Researcher: A lysine on this target, an EthD domain-containing protein from Sporothrix, meets both chains of the starting antibody Fv. Each chain is numbered sequentially.

Target: MPLPLQGPAPSGAGKYVKITMFIKKLPDVSQEYFSAYWANNHVAPALRSKTFREKVRRYNQQHITAENRKQAATFGLPVLDYDGVAEFWVDSLDDWISVATDPDLAAAADGDDKNFMVQPVHVMVSFDHLVLGGDEWKPHDEVDSRL

Starting Fv: VH: DVQLQESGPSLVKPSQTLSLTCSVTGDSKSGGHQSWIRKFPGNRLEYMGYVGIGGSTYYNPSLKSRISITRDTSKNQYYLDLNSVTTEDTATYYCANGSQSYWGQGTLVTVSA VL: DIVLTQSPATLSVTPGNSVSLSCRASQSVFVKLHWYQQKSHESPRLLIKYTKVLESGIPSRFSGSGSGTDFTLSINSVETEDFGMYFCQQVLTNIDTFGGGTKLEIK

Structure prediction before any mutation:
Amino acid sequence: MPLPLQGPAPSGAGKYVKITMFIKKLPDVSQEYFSAYWANNHVAPALRSKTFREKVRRYNQQHITAENRKQAATFGLPVLDYDGVAEFWVDSLDDWISVATDPDLAAAADGDDKNFMVQPVHVMVSFDHLVLGGDEWKPHDEVDSRL
Amino acid sequence: DVQLQESGPSLVKPSQTLSLTCSVTGDSKSGGHQSWIRKFPGNRLEYMGYVGIGGSTYYNPSLKSRISITRDTSKNQYYLDLNSVTTEDTATYYCANGSQSYWGQGTLVTVSA
Amino acid sequence: DIVLTQSPATLSVTPGNSVSLSCRASQSVFVKLHWYQQKSHESPRLLIKYTKVLESGIPSRFSGSGSGTDFTLSINSVETEDFGMYFCQQVLTNIDTFGGGTKLEIK
Repeated sequence: MPLPLQGPAPSGAGKYVKITMFIKKLPDVSQEYFSAYWANNHVAPALRSKTFREKVRRYNQQHITAENRKQAATFGLPVLDYDGVAEFWVDSLDDWISVATDPDLAAAADGDDKNFMVQPVHVMVSFDHLVLGGDEWKPHDEVDSRL
Repeated sequence: DVQLQESGPSLVKPSQTLSLTCSVTGDSKSGGHQSWIRKFPGNRLEYMGYVGIGGSTYYNPSLKSRISITRDTSKNQYYLDLNSVTTEDTATYYCANGSQSYWGQGTLVTVSA
Repeated sequence: DIVLTQSPATLSVTPGNSVSLSCRASQSVFVKLHWYQQKSHESPRLLIKYTKVLESGIPSRFSGSGSGTDFTLSINSVETEDFGMYFCQQVLTNIDTFGGGTKLEIK
């Protein structure tokens, strides 16, 4: 008999759907250039896209430097070999699919992935279960009149 | 706008290296990758590979041991080297920018003894 | 590798009629598919980016549709200048692939 459970499995009901993308930089692109380009240049078409702004509640980037990998190596555990992790929160998978398949956004971003990262990225879909920590961040709630 | 032009020899002997230059003029602020594509007799197009903004290259696996794409950003020039050519490398060679809205006019390279 | 299969190989049409050209991908490319026209002795001409986004200067009689694995280029009321080869291209991966082409010719 397994040990008694202290409660039910968490449910994704009523929670944001989280899309996580694991990114490797191109071999000849420096870490500093990759991080600057991704944070400041690559995001611009998405942030100008009406579909993206209306559907995505939070977009976060984890930047993974050589120093960070060195720090992680001191744990004695296998270290993942990625240079970045993109995280997107949406109300539903359908909302994410509408963003991911929007031809106007794809055209605005026009091959930009080839400039700095390996394609395709690795992806997972999940939901968050907060175990410790107090404050939720404020979701992006776009009624965007900035044009 | 952007203009691209291929240059190099039109005839190469088997086993030699095919070397082409792509010269880019006009508004070169595209900041994108630069590609080489070839068209065989019979209308088959093959994407050969590219060099990206950071100098990284990606090559078609069918060419990986024979192809080199390099650049000189100060001259806005991009280079294709294809080693150990055979008659099957006879094709029209194009360079194109990352958006592929702009292509060179193409240069026919014939490989024959 | 993602293989693109274009059909038909040759399509004969009388000017003024409408046609549809098919491109099928061996796996999903989402919307990352382009269409080109190439006439004899010319460079490929980009017509449509990302399934349906018309390139600047391309006549509105050209349109694209589809997603995933099945894509269509439509030409409404073919004009004599439209005859030539048409290619699809996937742009999902770092190394692109092209379809084998459809020849559009006068009937």

What surrounds that lysine?

Modeller: Target K114 contacts heavy-chain H33, Y47 and Y50 and forms a salt bridge with light-chain D96. The light chain also reaches the target's P103 helix and Q119 loop. All structures and binding outcomes here come from computation, not measurement.

Researcher: Taking that Fv as the reference, what about heavy-chain Y58F with light-chain V53S and N94F?

Modeller: Y58 rests on target L26, V53 on P103, and N94 hydrogen-bonds to Q119. Predicted binding is much weaker. F58 keeps its contact, S53 only grazes target A107, and F94 lies against K114, V118 and Q119 without the hydrogen bonds. Losing those may matter, though no mutation is isolated.

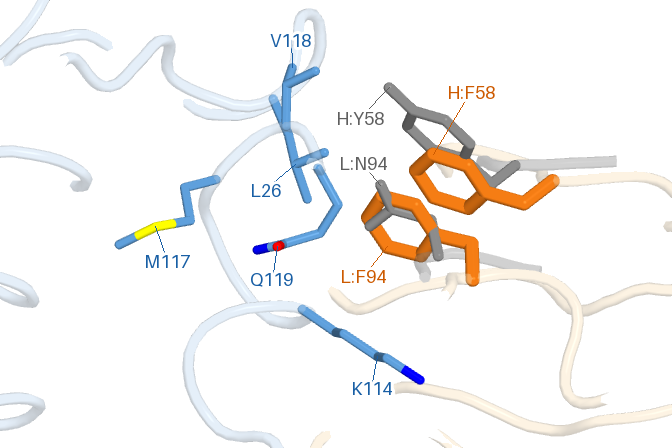
Light-chain N94F and heavy-chain Y58F near target L26, K114 and Q119, with old side chains gray, new ones orange and target residues blue. Here and below, any dashes link polar atoms that lie close in one sampled model; only those that persist from model to model count as bonds in the text.

Researcher: And heavy-chain I53L with light-chain T93I?

Modeller: I53 sits against target N115, while T93 brushes K114 and Q119. This mutant underperforms badly in silico. L53 hardly reaches N115, and I93 meets target P120. Leucine's different branching may fit poorly, or the light-chain loop may miss threonine's hydroxyl.

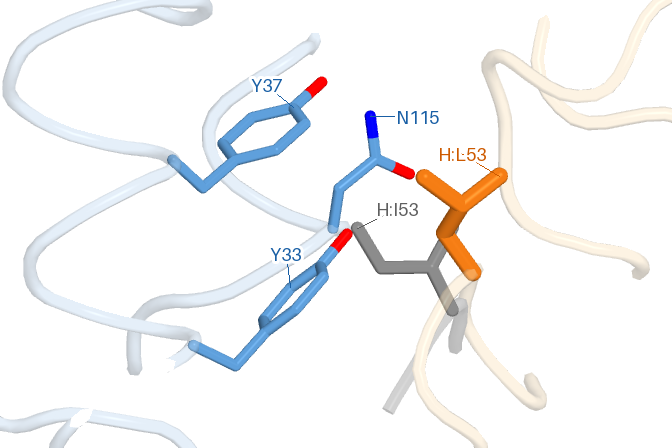
Heavy-chain I53L with target Y33, Y37 and N115.

Researcher: What if light-chain N94F is paired with light-chain V53H?

Modeller: These replace the asparagine bonded to target Q119 and the valine touching P103. The pair comes out far behind in the prediction. No reliable bound arrangement emerges, so new contacts are unknown, but phenylalanine cannot supply asparagine's side-chain hydrogen bonds.

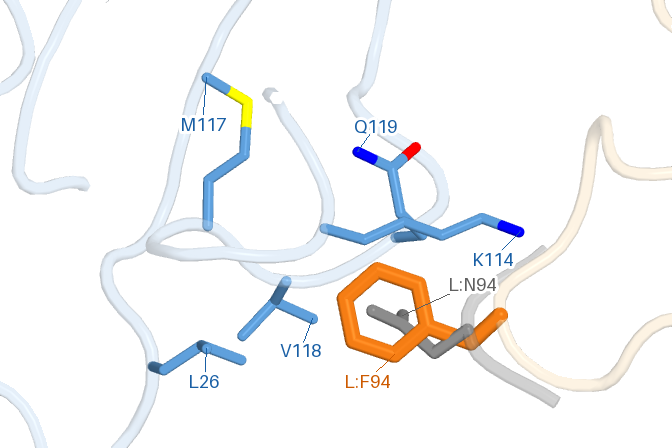
Light-chain N94F with target K114, V118 and Q119.

Researcher: How does heavy-chain G32W fare?

Modeller: The glycine just skims target N115. With tryptophan, predicted affinity is higher, and this becomes the reference. W32 only grazes target D110; heavy-chain S56 gains a hydrogen bond to the N115 backbone, while light-chain K32 loses its salt bridge to D113. These contacts do not clearly explain the gain.

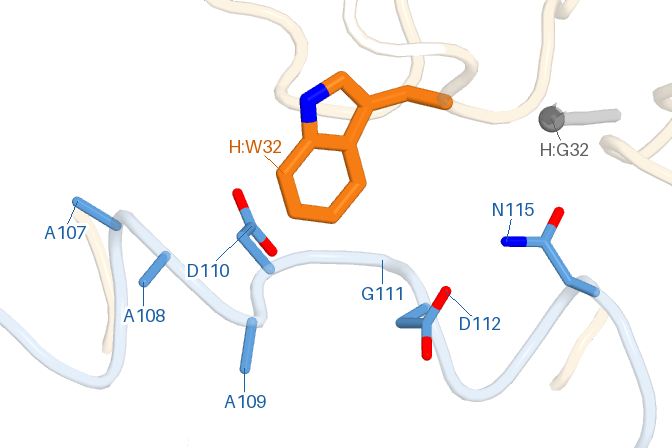
Heavy-chain G32W with target D110, G111 and N115.

Researcher: What about light-chain Y50M and D96L?

Modeller: Y50 lies against target A106 and hydrogen-bonds to D110, and D96 pairs with K114. The change is computed to be strongly unfavorable, leaving the placement of the Fv uncertain. Both replacements are nonpolar, so the target's charged groups plausibly lose their partners.

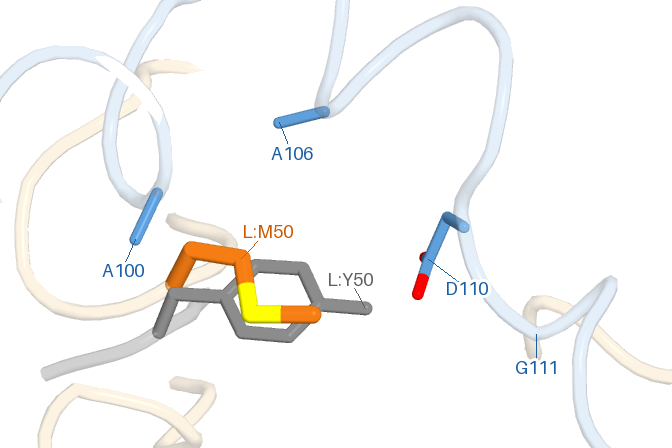
Light-chain Y50M with target A106, D110 and G111.

Researcher: And light-chain N94D alone?

Modeller: N94 hydrogen-bonds to the backbone of target M117 and Q119, and to the Q119 side chain. Predicted affinity is far lower, with no dependable model of the complex. Aspartate has nearly the same shape, but adds a charge and cannot donate hydrogen bonds as the amide does. That suggests this loop needs a neutral donor.

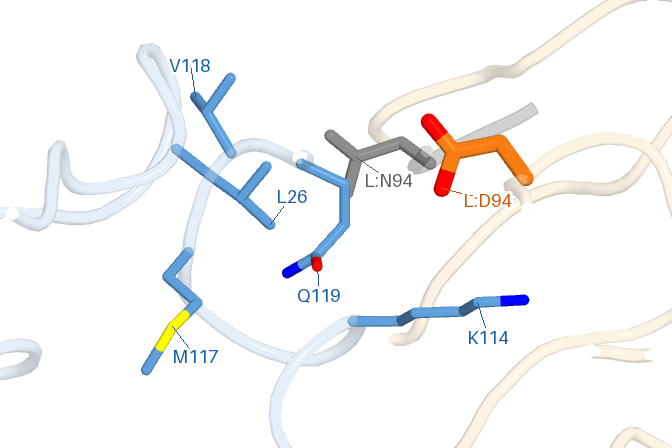
Light-chain N94D with target M117, V118 and Q119.

Researcher: What do light-chain V53L and L92F do?

Modeller: V53 touches target P103, and L92 touches P120. The mutant outperforms the reference in silico and replaces it. Both residues keep their prolines, and light-chain K32 regains its salt bridge to target D113. Larger hydrophobic side chains probably cover the proline rings better, though the credit cannot be divided.

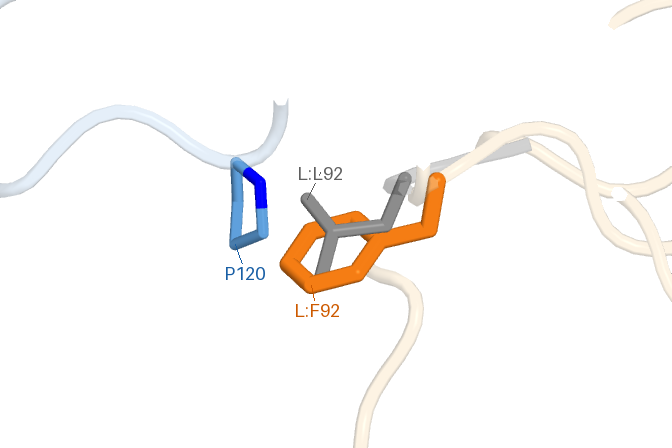
Light-chain L92F with target P120.

Researcher: Suppose heavy-chain Y58F joins light-chain F30W and Y50N.

Modeller: Y58 contacts target L26, F30 spans I97, A100 and T101, and Y50 engages A106 and D110. Predicted binding is weaker. F58 holds L26, but W30 keeps only A100, N50 scarcely reaches its partners, and the D113 salt bridge goes. Asparagine may be too short to stand in for tyrosine.

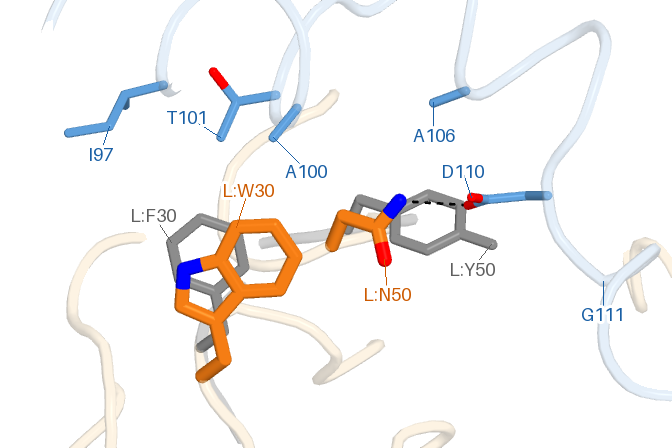
Light-chain F30W and Y50N with target A100, T101, A106 and D110.

Researcher: What about light-chain F30K, Y50L and L53V?

Modeller: F30 covers the target patch around A100, Y50 bonds to D110, and L53 meets P103. This combination comes out far behind in the prediction, without a trustworthy binding geometry. Losing tyrosine's ring and hydroxyl could contribute, as could putting a charge on a largely nonpolar patch.

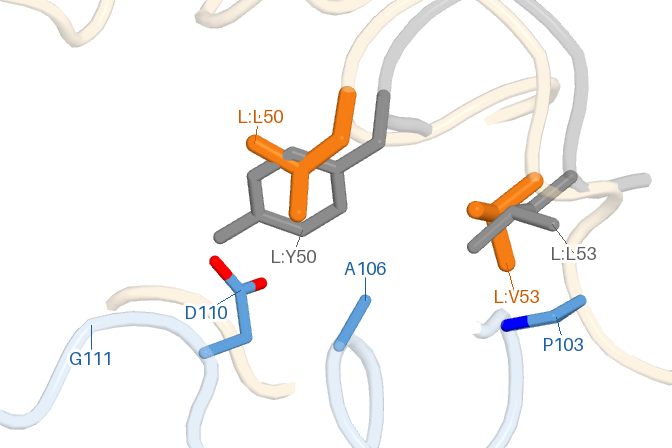
Light-chain Y50L and L53V with target P103, A106 and D110.

Researcher: And heavy-chain G52N with Y58V?

Modeller: G52 lightly touches target N115, and Y58 rests on L26. Predicted affinity is about the same, so the reference stays. N52 hydrogen-bonds to the backbone of K114 and N115, and V58 still reaches L26, but heavy-chain T57 loses its backbone bond to target D28. Gains and losses may cancel.

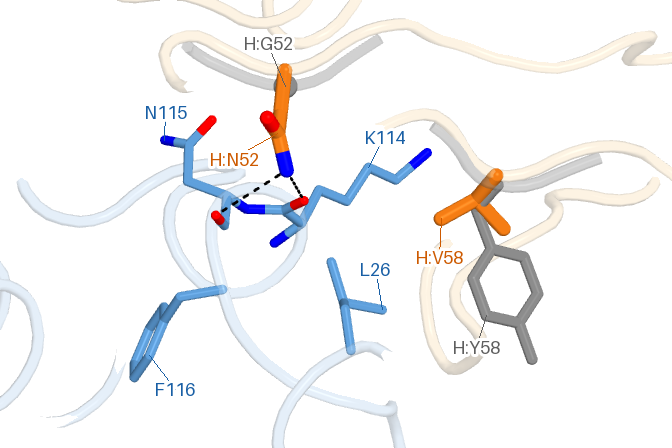
Heavy-chain G52N and Y58V with target L26, K114 and N115.

Researcher: What happens with light-chain K32Y?

Modeller: K32 forms the salt bridge to target D113. The mutant comes out level in the prediction and is not kept. Y32 settles against target A106, and light-chain Y50 gains contact with P103 and A107, while some other contacts fade. The salt bridge seems replaceable by packing.

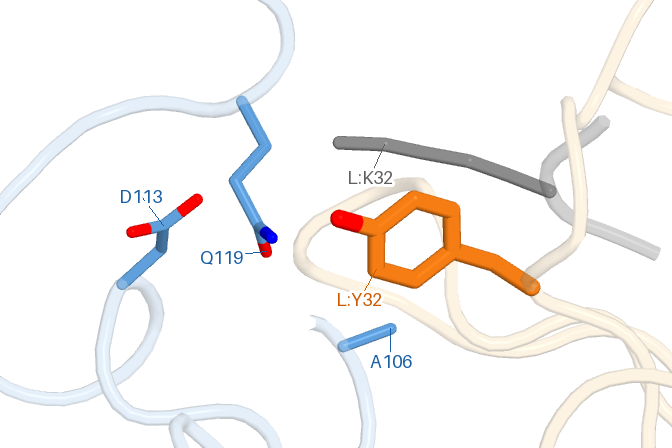
Light-chain K32Y with target A106, D113 and Q119.

Researcher: How about light-chain F30S and N94V?

Modeller: F30 lies across target I97, A100 and T101, and N94 bonds to the M117 and Q119 backbone. The pair is computed to be highly unfavorable, and no convincing complex forms. Serine offers less surface, and valine, like the other replacements for N94, has no side-chain donor.

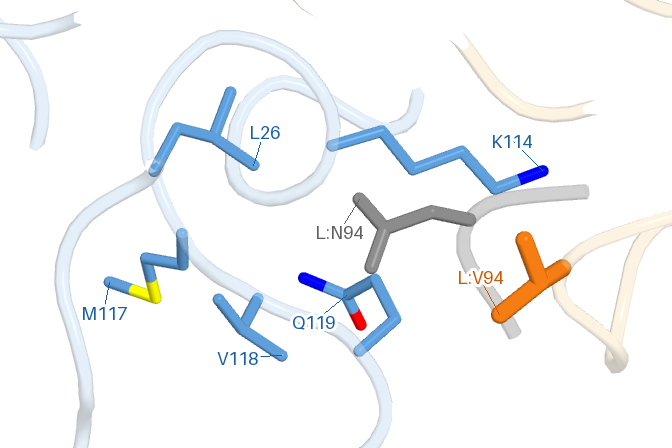
Light-chain N94V with target M117, V118 and Q119.

Researcher: What if heavy-chain W32G and H33Y come with light-chain F30L?

Modeller: W32 brushes target N115, H33 contacts K114 and bonds to the G111 backbone, and F30 covers the A100 patch. Predicted binding is stronger, making this the reference. Y33 lies against G111 and K114 without that bond, while G32 and L30 make only glancing contacts. Light-chain Y50 trades its D110 hydrogen bond for packing against target P103 and A107. Tyrosine may suit the lysine's hydrocarbon stem, but no mutation can be credited alone, and the tryptophan is dispensable in this combination.

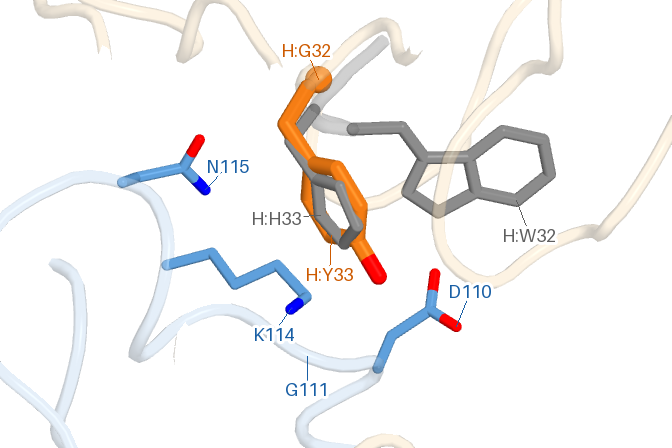
Heavy-chain H33Y and W32G with target D110, G111, K114 and N115.

Researcher: And heavy-chain G31A with light-chain D96T?

Modeller: G31 skims target D110, and D96 pairs with K114. The mutant underperforms in silico. A31 grazes D110 and N115, T96 hardly meets K114, and the D113 salt bridge also disappears. Removing the negative charge beside the lysine is the likelier cause.

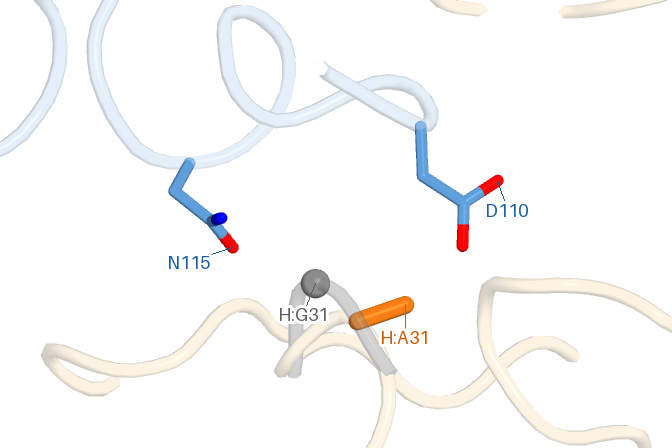
Heavy-chain G31A with target D110 and N115.

Researcher: What about heavy-chain Y33R and G55P?

Modeller: Y33 lies against target G111 and K114, and G55 is just in reach of D28. Predicted binding is essentially unchanged, and the reference stands. R33 bonds to the G111 backbone and keeps K114 contact, while P55 remains peripheral. Arginine's long side chain apparently can substitute for the ring here.

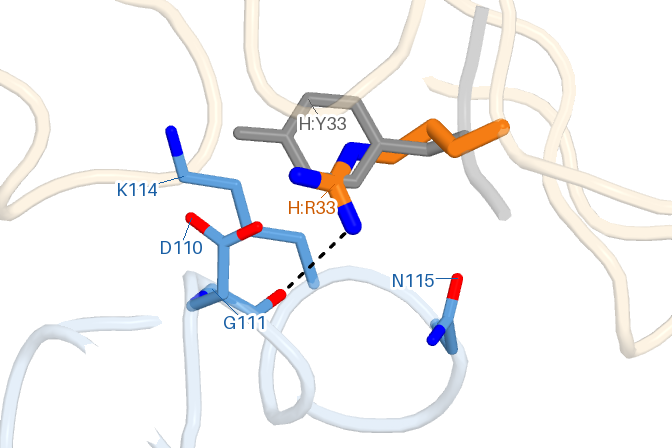
Heavy-chain Y33R with target G111, K114 and N115.

Researcher: How do heavy-chain S30Y and light-chain D96W fare?

Modeller: S30 has no consistent target contact, while D96 holds the K114 salt bridge. Predicted affinity is much lower. Y30 finds no lasting partner, W96 presses against K114, and heavy-chain I53 and S56 lose their hydrogen bonds to target N115. Bulk seems a poor substitute for charge.

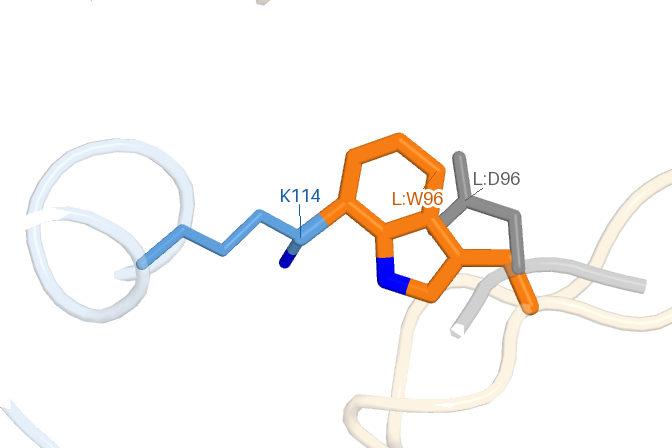
Light-chain D96W with target K114.

Researcher: And heavy-chain G31P?

Modeller: G31 makes only faint contact with target D110. The mutant performs about equally in silico and is not adopted. P31 has no persistent contact, suggesting that this position contributes little directly.

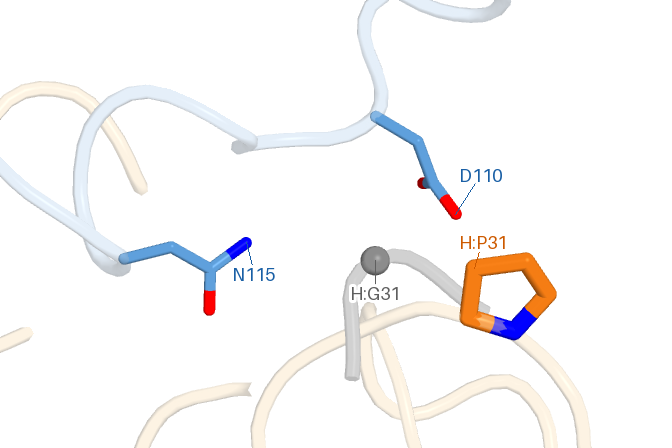
Heavy-chain G31P with target D110 and N115.

Researcher: Which design is best overall?

Modeller: The current reference, carrying heavy-chain H33Y and light-chain F30L, V53L and L92F, with heavy-chain G32 restored. It comes out far ahead of the start in the prediction, and its interface is modelled with confidence.

Final Fv: VH: DVQLQESGPSLVKPSQTLSLTCSVTGDSKSGGYQSWIRKFPGNRLEYMGYVGIGGSTYYNPSLKSRISITRDTSKNQYYLDLNSVTTEDTATYYCANGSQSYWGQGTLVTVSA VL: DIVLTQSPATLSVTPGNSVSLSCRASQSVLVKLHWYQQKSHESPRLLIKYTKLLESGIPSRFSGSGSGTDFTLSINSVETEDFGMYFCQQVFTNIDTFGGGTKLEIK

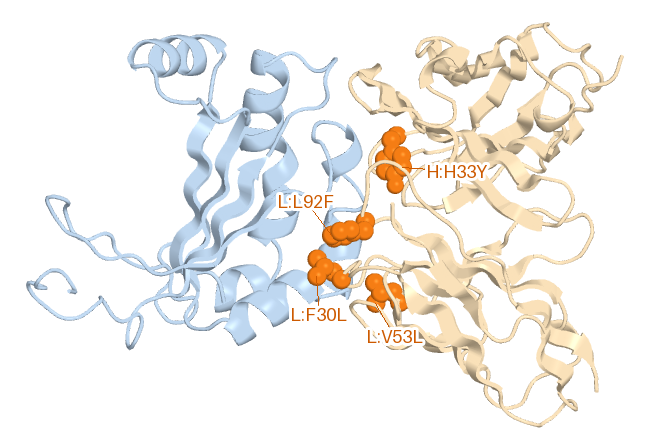
The whole final complex, with the target pale blue, the binder pale orange and side chains that differ from the start as orange spheres.

Researcher: So what does this target want from a binder?

Modeller: The predictions favor surrounding target K114 with an acid at light-chain 96 and tyrosines at heavy-chain 33 and 50, though arginine seems tolerated at 33. They favor asparagine at light-chain 94 for the target's M117 to Q119 backbone, tyrosine at light-chain 50 against the A106 helix, and sizeable hydrophobic residues at light-chain 53 and 92 over target P103 and P120. Heavy-chain I53 and S56 hold target N115, and heavy-chain T57 and S99 offer hydroxyls to target D28 and D110.

They argue against replacing light-chain N94, D96 or Y50, although only N94 is changed in isolation, and against combining heavy-chain I53L with light-chain T93I. Heavy-chain 31 and light-chain 32 appear more forgiving. Above all, they discourage trading the polar partners of target K114 and Q119 for hydrophobic bulk.